The target was an isochorismatase family protein from Paraburkholderia.

Target sequence: MTNRHDLCAKVLVVVGVITNNSVEATVRMAGNLGFSTYLAANCCFTFDRRDWNGNLRSAEDVHAMSLANLDPEYCTVITAEALVDADK

Starting minibinder sequence: SDEERRARIILLKEALSRAFELAEKEPGEAGEFVAAVEIENPNAEELRDFLREAAELKARFVERRRRQ

In silico complex, binder last:
């Protein structure tokens, strides 16, 4: 069993594919482990999918729902532009 | 170390670019790439370039899908 205290001090930004699967899983784990976690929304993507009722949902809708599931409980959603401009 | 961080960012840029290429061929394969990057030291120029490139790659991918 390793010490968990050191994991809470780090700040992470998460990017990747796909938003509603591996990205969401990583963000949830990082949040649960105590990282200050940011998710760069315009650096992640996903695909169109049919929902449980059979309705086709656009990649944009699937992406937006994943962000809503995660922010604020597991991360803070940002844009790449916001981080680039952080020194203002 | 800073050298290790820079090398990691370069590798992440390459991996992300390949994930986009894979997503065009087999969308399920693309779901396996995620990067969590430390932003403690905001040098930040390299990290910012990475994020800008990642956003541009996503924008191009979305545009190509919209043309379908």
């Amino acid at each position: 069993m390793t010490n968990r205290h050191d994991l809470c001090a780090k700040v992470l930004v998460v990017v990747g594919v796909i938003t509603n699967n591996s990205v969401e899983a990583t963000v949830r784990m990082a949040g649960n482990l105590g990282f200050s976690t940011y998710l760069a929304a315009n650096c992640c993507f996903t695909f169109d999918r049919r929902d449980w009722n059979g309705n086709l949902r656009s990649a944009e809708d699937v992406h937006a729902m994943s962000l809503a599931n995660l922010d604020p409980e597991y991360c803070t959603v940002i844009t790449a532009e916001a981080l680039v401009d952080a020194d203002k | 170390s800073d050298e290790e961080r820079r090398a990691r960012i370069i590798l992440l840029k390459e991996a992300l670019s390949r994930a986009f290429e894979l997503a065009e061929k087999e969308p399920g394969e693309a779901g396996e790439f995620v990067a969590a990057v430390e932003i403690e030291n905001p040098n930040a120029e390299e990290l910012r370039d990475f994020l800008r490139e990642a956003a541009e790659l996503k924008a191009r991918f979305v545009e190509r899908r919209r043309r379908q």

All structures and outcomes here were computed predictions of the interface, and none was measured in a laboratory.

The first mutant carried A23R, in the binder's first helix, where alanine had rested against target F45 and F47. It ranked worse than the starting design, which remained the template, the best design so far and the basis for further substitutions. The mutant could not be placed on the target with confidence. A long, charged side chain probably fitted poorly where a methyl group had met aromatic rings.

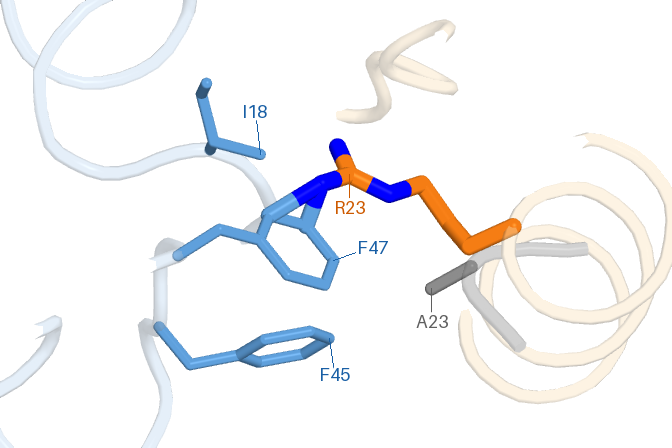
A23R is shown with target I18, F45 and F47, with the old side chain in gray, the new one in orange and target residues in blue. The close-ups each come from a single predicted structure, whose polar contacts are dashed; the text counts only contacts that most of the models share.

Next came F20Y, P42V and K58R together. Binder F20 had packed against target F45, and loop residue P42 had no lasting target contact. K58, in the second helix, had hydrogen-bonded to the backbone of target A41 and C44 and leaned on N42, C44 and F45. This mutant ranked far better and became the template. Y20 still met F45, V42 remained unengaged, and binder E40 gained a salt bridge to target K10. R58 lay along target N42, C43 and C44, kept the C44 backbone bond and added a hydrogen bond to H63. Arginine's broad guanidinium group may have suited this spread of polar partners, although no substitution was tested alone.

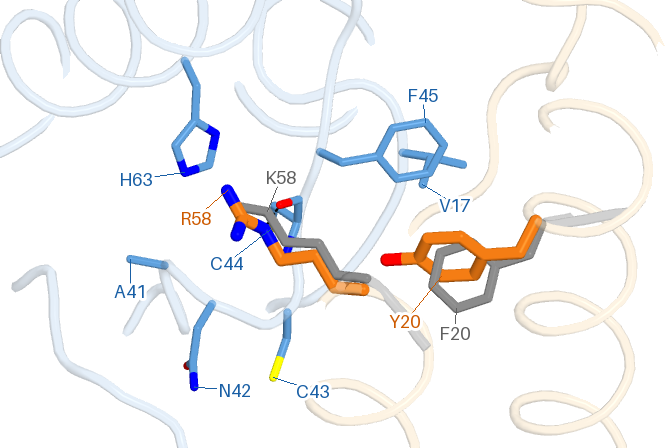
K58R and F20Y are shown with target V17, A41 to F45, and H63.

P27G, E32R and E40N altered three binder loop positions. P27 had grazed target F47, and E40 had paired with target K10. E32 had nestled against target N21 and S22, hydrogen-bonding to both and to the backbone of I18 and S22. The result was far inferior to the template by the score. R32 only brushed target V17 and S22, G27 and N40 had no steady partners, and binder E38 also lost its salt bridge to K10. Dismantling the glutamate's hydrogen bonds at position 32 was a plausible cause, since arginine's side chain cannot serve as an acceptor, but the other changes could have contributed.

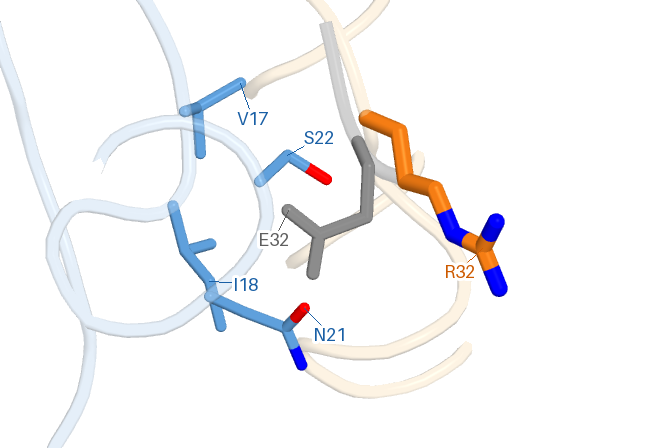
E32R is shown with target V17, I18, N21 and S22.

Another mutant combined Y20A, E38I and F61V. Binder Y20 had touched target F45, and F61 both F45 and F47, while strand residue E38 had packed against target K10 and L12 and formed a salt bridge with the lysine. It ranked far worse. I38 contacted target K10, L12 and F35 without the charge pair, A20 hardly reached F45, and V61 lost F47. Removing two rings beside the target's phenylalanines may have been costly, though their share could not be separated from that of E38I.

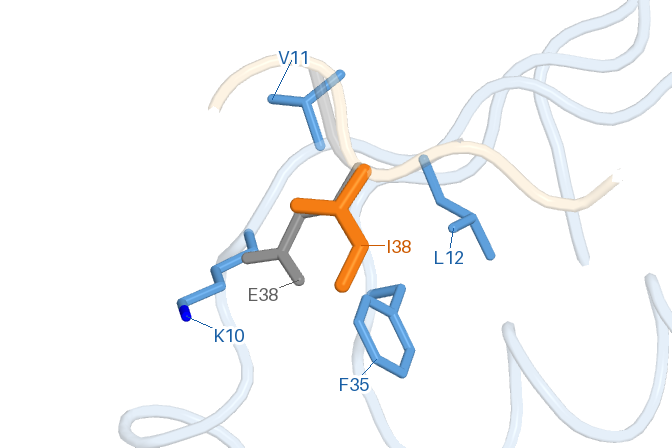
E38I is shown with target K10, V11, L12 and F35.

A30E, E38D and A55V followed. Binder A30 had sat against target F47, E38 had engaged target K10 and L12, and A55 had lightly touched target N42, C43 and A80. The ranking stayed about the same, and the template was kept. E30 had no stable contact, V55 met N42, and D38 packed against K10. Neither binder position 38 nor 40 now formed a salt bridge with that lysine, suggesting that these charge pairs were dispensable.

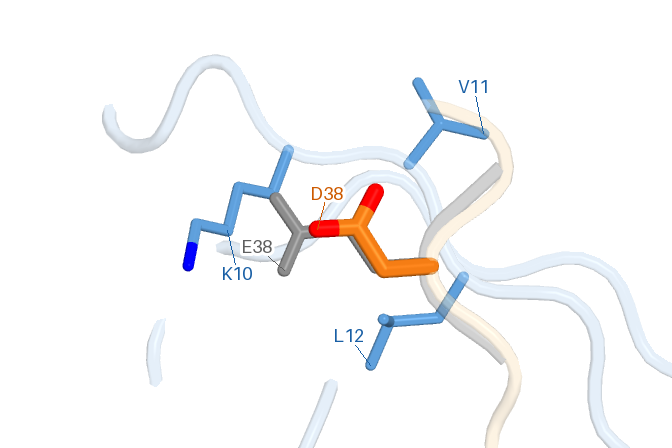
E38D is shown with target K10, V11 and L12.

A55V was then made alone, at the second-helix alanine that skimmed target N42, C43 and A80. This mutant was about level with the template. Valine made only glancing contact with those residues and target E81, and binder R58 lost its hydrogen bond to target H63. The added bulk apparently found no pocket to fill, and the H63 bond seemed inessential.

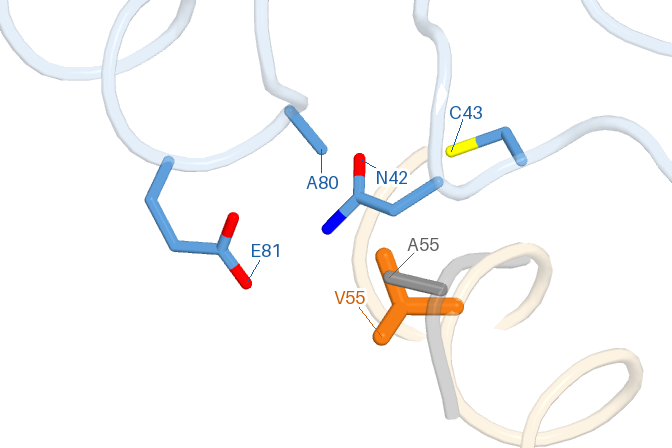
A55V is shown with target N42, C43, A80 and E81.

F33I changed a binder strand residue whose backbone had hydrogen-bonded to that of target V17. By the score, it was inferior to the template. Isoleucine preserved the bond and even added packing against V17, so the contacts did not explain the decline.

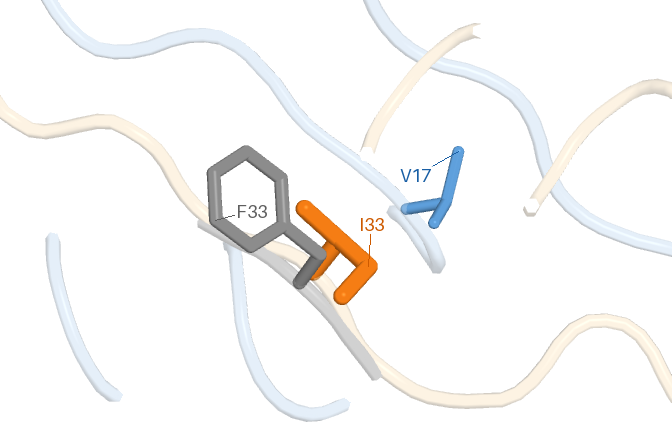
F33I is shown with target V17.

G31N, A35M and R48K were introduced together. Binder G31 had grazed target V17, A35 had paired with the backbone of target V15, and R48 had lain against target V84 while forming a salt bridge with D87. The combination ranked worse. N31 still only grazed V17, and M35 added side-chain contact with V15. K48 touched target L83, V84 and D87 without the salt bridge, and binder R58 lost its bond to target H63. Lysine's shorter reach or methionine's bulk might have been responsible, but no cause was isolated.

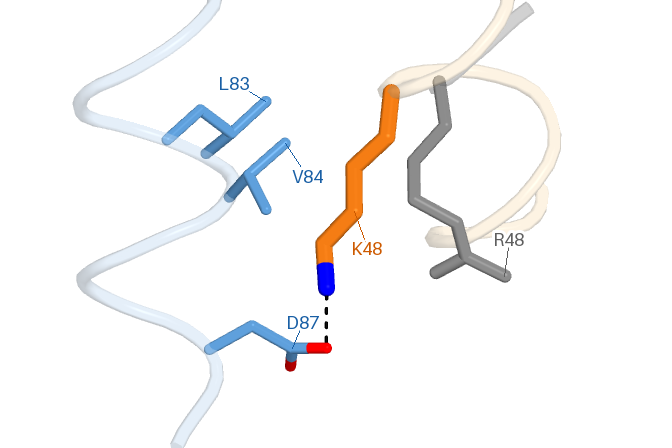
R48K is shown with target L83, V84 and D87.

G31V replaced the loop glycine just before the binder's strand, which had been in faint contact with target V17. It proved superior by the score and became the template, carried forward with F20Y, P42V and K58R. Valine touched target V17 and I18 only lightly, so new packing explained little. It may have restricted a flexible loop while placing a nonpolar group near hydrophobic neighbors.

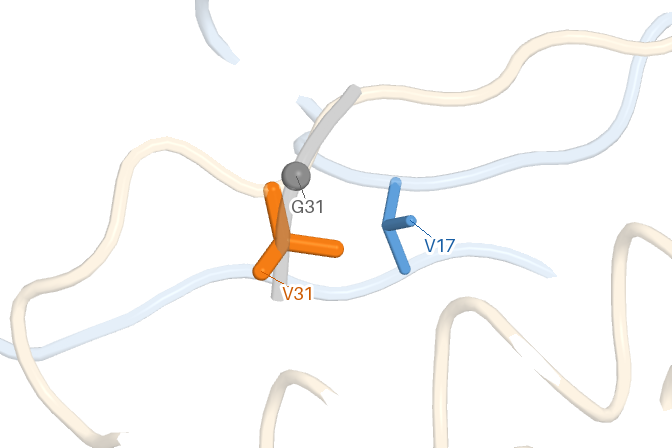
G31V is shown with target V17.

Just beyond the strand's other end, I39V shortened a residue that had packed against target V11 and shared a backbone hydrogen bond with it. The mutant ranked about equal to the new template and was not adopted. Valine kept both interactions, so isoleucine's extra carbon appeared unnecessary.

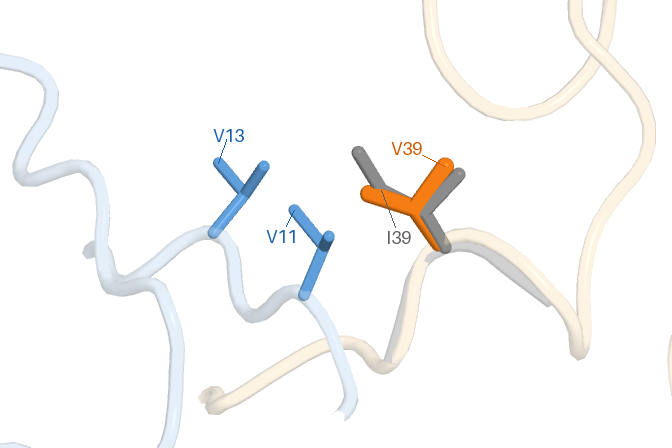
I39V is shown with target V11 and V13.

F33Y, I39V and A54V were tried as a set. Binder F33 and I39 had made backbone bonds to target V17 and V11, respectively, and A54, in the second helix, had rested on target C43. This set ranked worse. All those contacts survived, while binder L51 gained contact with target A80 and binder E38 stopped packing against target K10. Since I39V had been neutral alone, suspicion fell on F33Y, A54V or the combination.

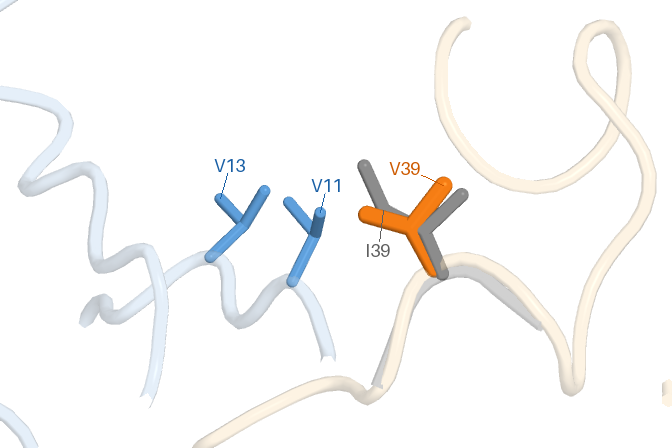
I39V, made alongside F33Y and A54V, is shown with target V11 and V13.

A related mutant joined F33Y and I39V, at the same backbone-paired positions, with L11G, at a first-helix leucine that had no consistent target contact. Its rank was essentially unchanged from the template's. G11 remained unengaged and both backbone bonds held, although binder E38 lost its salt bridge to target K10. Tyrosine thus seemed acceptable at position 33, which pointed toward A54V in the preceding mutant.

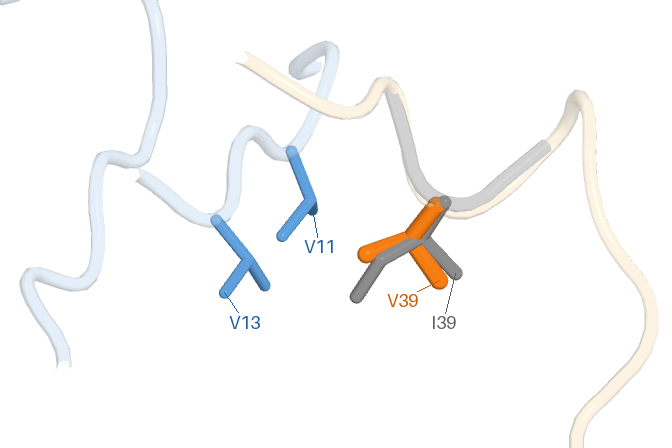
I39V, made alongside L11G and F33Y, is shown with target V11 and V13.

By itself, A54V enlarged the binder alanine that sat on target C43. The mutant was inferior by the score. Valine reached target V15 as well as C43, but binder R58 lost its packing against target C43 and C44. Gains elsewhere, including a salt bridge from binder R48 to target D87, did not compensate. A branched side chain in a tight space may have shifted the helix, and valine also favors helices less than alanine does.

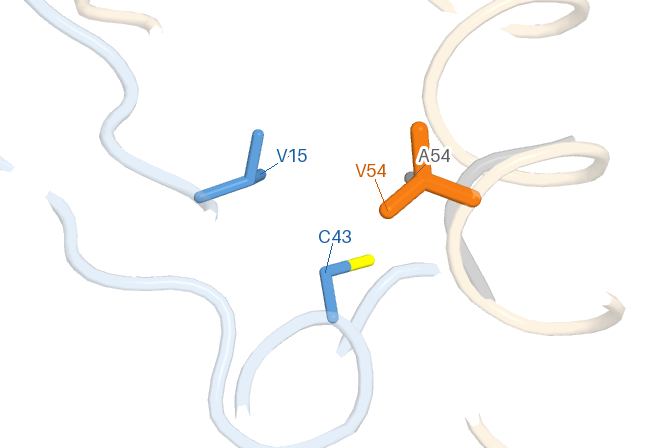
A54V is shown with target V15 and C43.

A55V was repeated on the template containing V31, where the alanine still brushed target N42, C43 and A80. Again the ranking hardly moved. Valine remained in loose contact with those residues and target E81, suggesting that binder position 55 had more spare room than position 54.

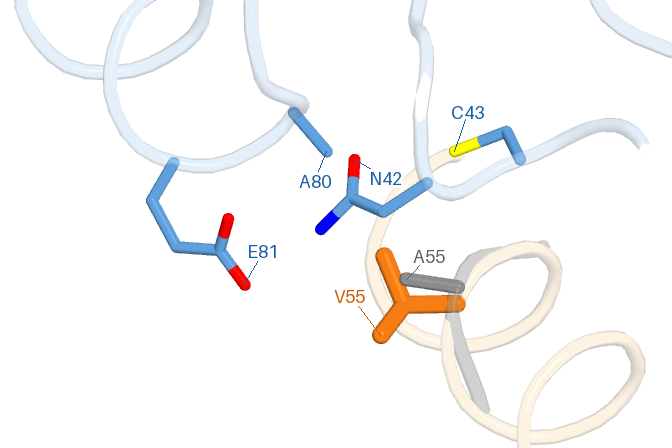
A55V is shown beside target N42, C43, A80 and E81.

In the binder's strand, A36V replaced an alanine that had marginal contact with target V13, V14 and T26. It was neither superior nor inferior to any clear degree. Valine, generally comfortable in strands, packed against target L12, but that contact apparently added little.

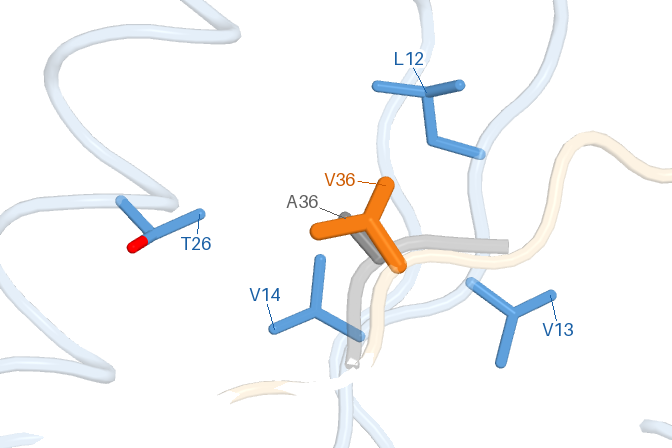
A36V is shown with target L12, V13, V14 and T26.

L51T altered a second-helix leucine that had nestled against target L83 and V84. This mutant ranked far worse than the template. Threonine touched target A80 and L83 but no longer V84, and binder R58 lost its bond to target H63. The shorter, polar side chain probably covered this hydrophobic surface poorly, and its branching near the backbone may also have weakened the binder's helix.

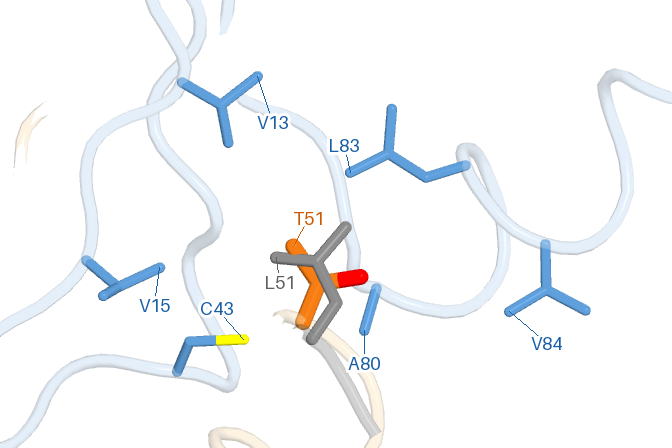
L51T is shown with target V13, V15, C43, A80, L83 and V84.

F33Y, A36V and I39V were combined along the binder's strand and adjoining loop. F33 and I39 had bonded to the backbone of target V17 and V11, and A36 had skimmed target V13, V14 and T26. The outcome was roughly a tie, leaving the template in place. The backbone bonds persisted and V36 met target L12, while binder E38 lost both its packing and its salt bridge with target K10. Pairing through the backbone probably made these conservative changes easy to absorb.

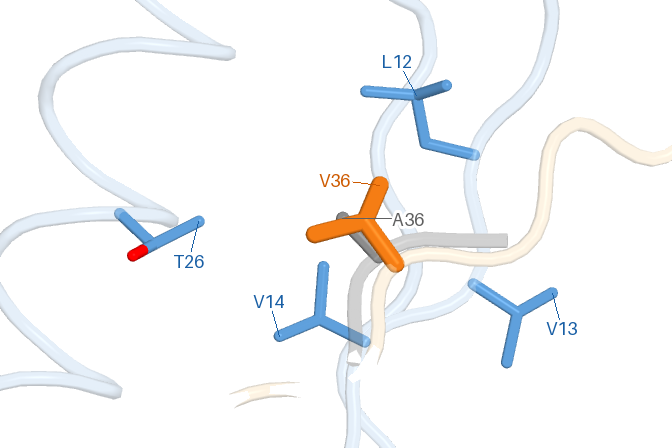
A36V, made alongside F33Y and I39V, is shown with target L12, V13, V14 and T26.

F33Q put a polar side chain on the binder residue paired with the backbone of target V17. It made no appreciable difference to the ranking. Glutamine kept the bond, while binder A36 gained contact with target L12 and binder E38 with target F35. An aromatic ring therefore seemed unnecessary here. The earlier result with isoleucine might have reflected its branching near the backbone, which phenylalanine, tyrosine and glutamine lack.

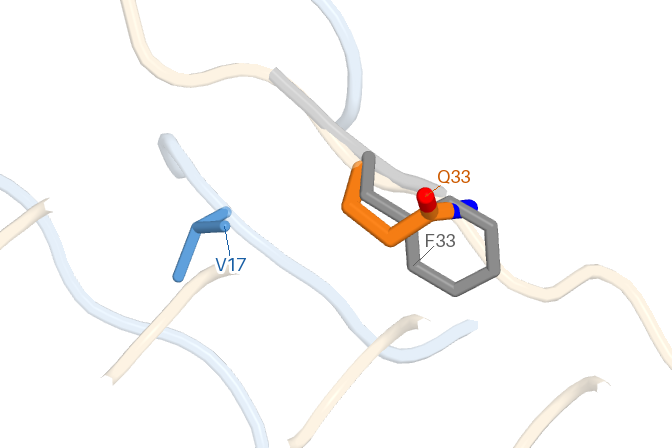
F33Q is shown with target V17.

E32Q, A54Q and V62Y made up another mutant. Binder E32 had hydrogen-bonded to target I18, N21 and S22, A54 had rested on target C43, and V62 on target F45. By the score, it was far inferior to the template. Q32 lost the hydrogen bond to N21 but kept the others, and Q54 still touched C43. Y62 retained F45, reached target A59 and bonded to the backbone of target T46. Crowding at position 54 and a weakened network at position 32 would both have fitted earlier results, but neither was isolated, and the tyrosine could also have contributed.

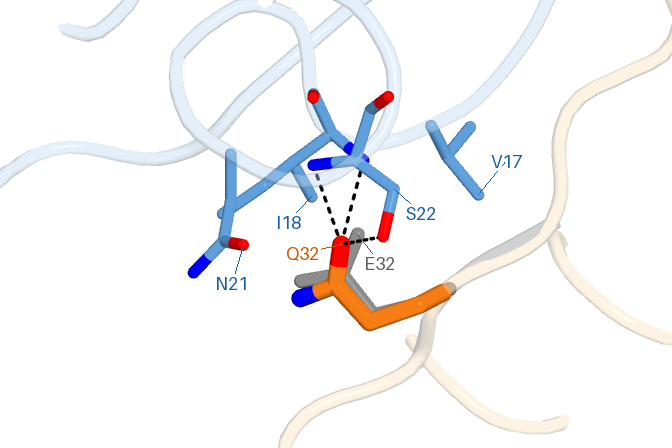
E32Q is shown with target V17, I18, N21 and S22.

The best design overall carried F20Y, G31V, P42V and K58R. It ranked far better than the starting design, and its interface was predicted with confidence.

Final sequence: SDEERRARIILLKEALSRAYELAEKEPGEAVEFVAAVEIENVNAEELRDFLREAAELRARFVERRRRQ

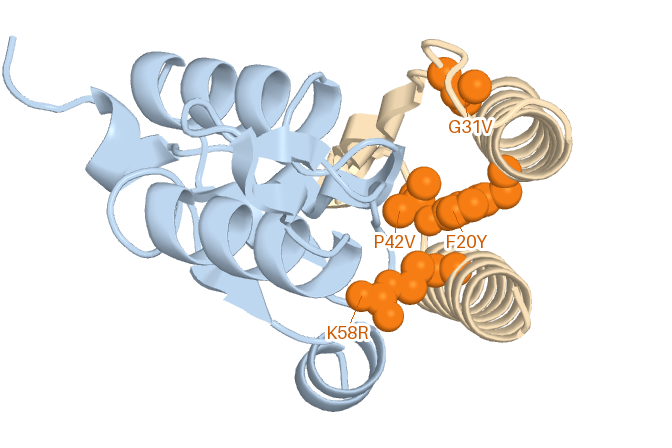
The whole final complex is shown with the target in pale blue, the binder in pale orange and the side chains that differ from the start as orange spheres.

The predictions favored a binder that paired the backbone of positions 33, 35, 37 and 39 with target V17, V15, V13 and V11, while binder V34 packed against target S22, V23 and T26. This stretch tolerated tyrosine or glutamine at 33 and valine at 36 or 39, and salt bridges to target K10 appeared optional. In the preceding binder loop, valine was preferred to glycine at 31, and the best designs kept glutamate at 32 for hydrogen bonds to target I18, N21 and S22.

On the binder's helices, the predictions favored a hydrophobic leucine at 51 against target L83 and V84, and a small alanine at 54 against target C43. With support only from combined substitutions, they also favored arginine at 58 along target N42 to F45, and aromatic residues at 20 and 61 near target V17, F45 and F47. The substitutions to avoid on their own evidence were A23R, F33I, A54V and especially L51T, while replacing binder E32 was suspect because both mutants that did so ranked far worse.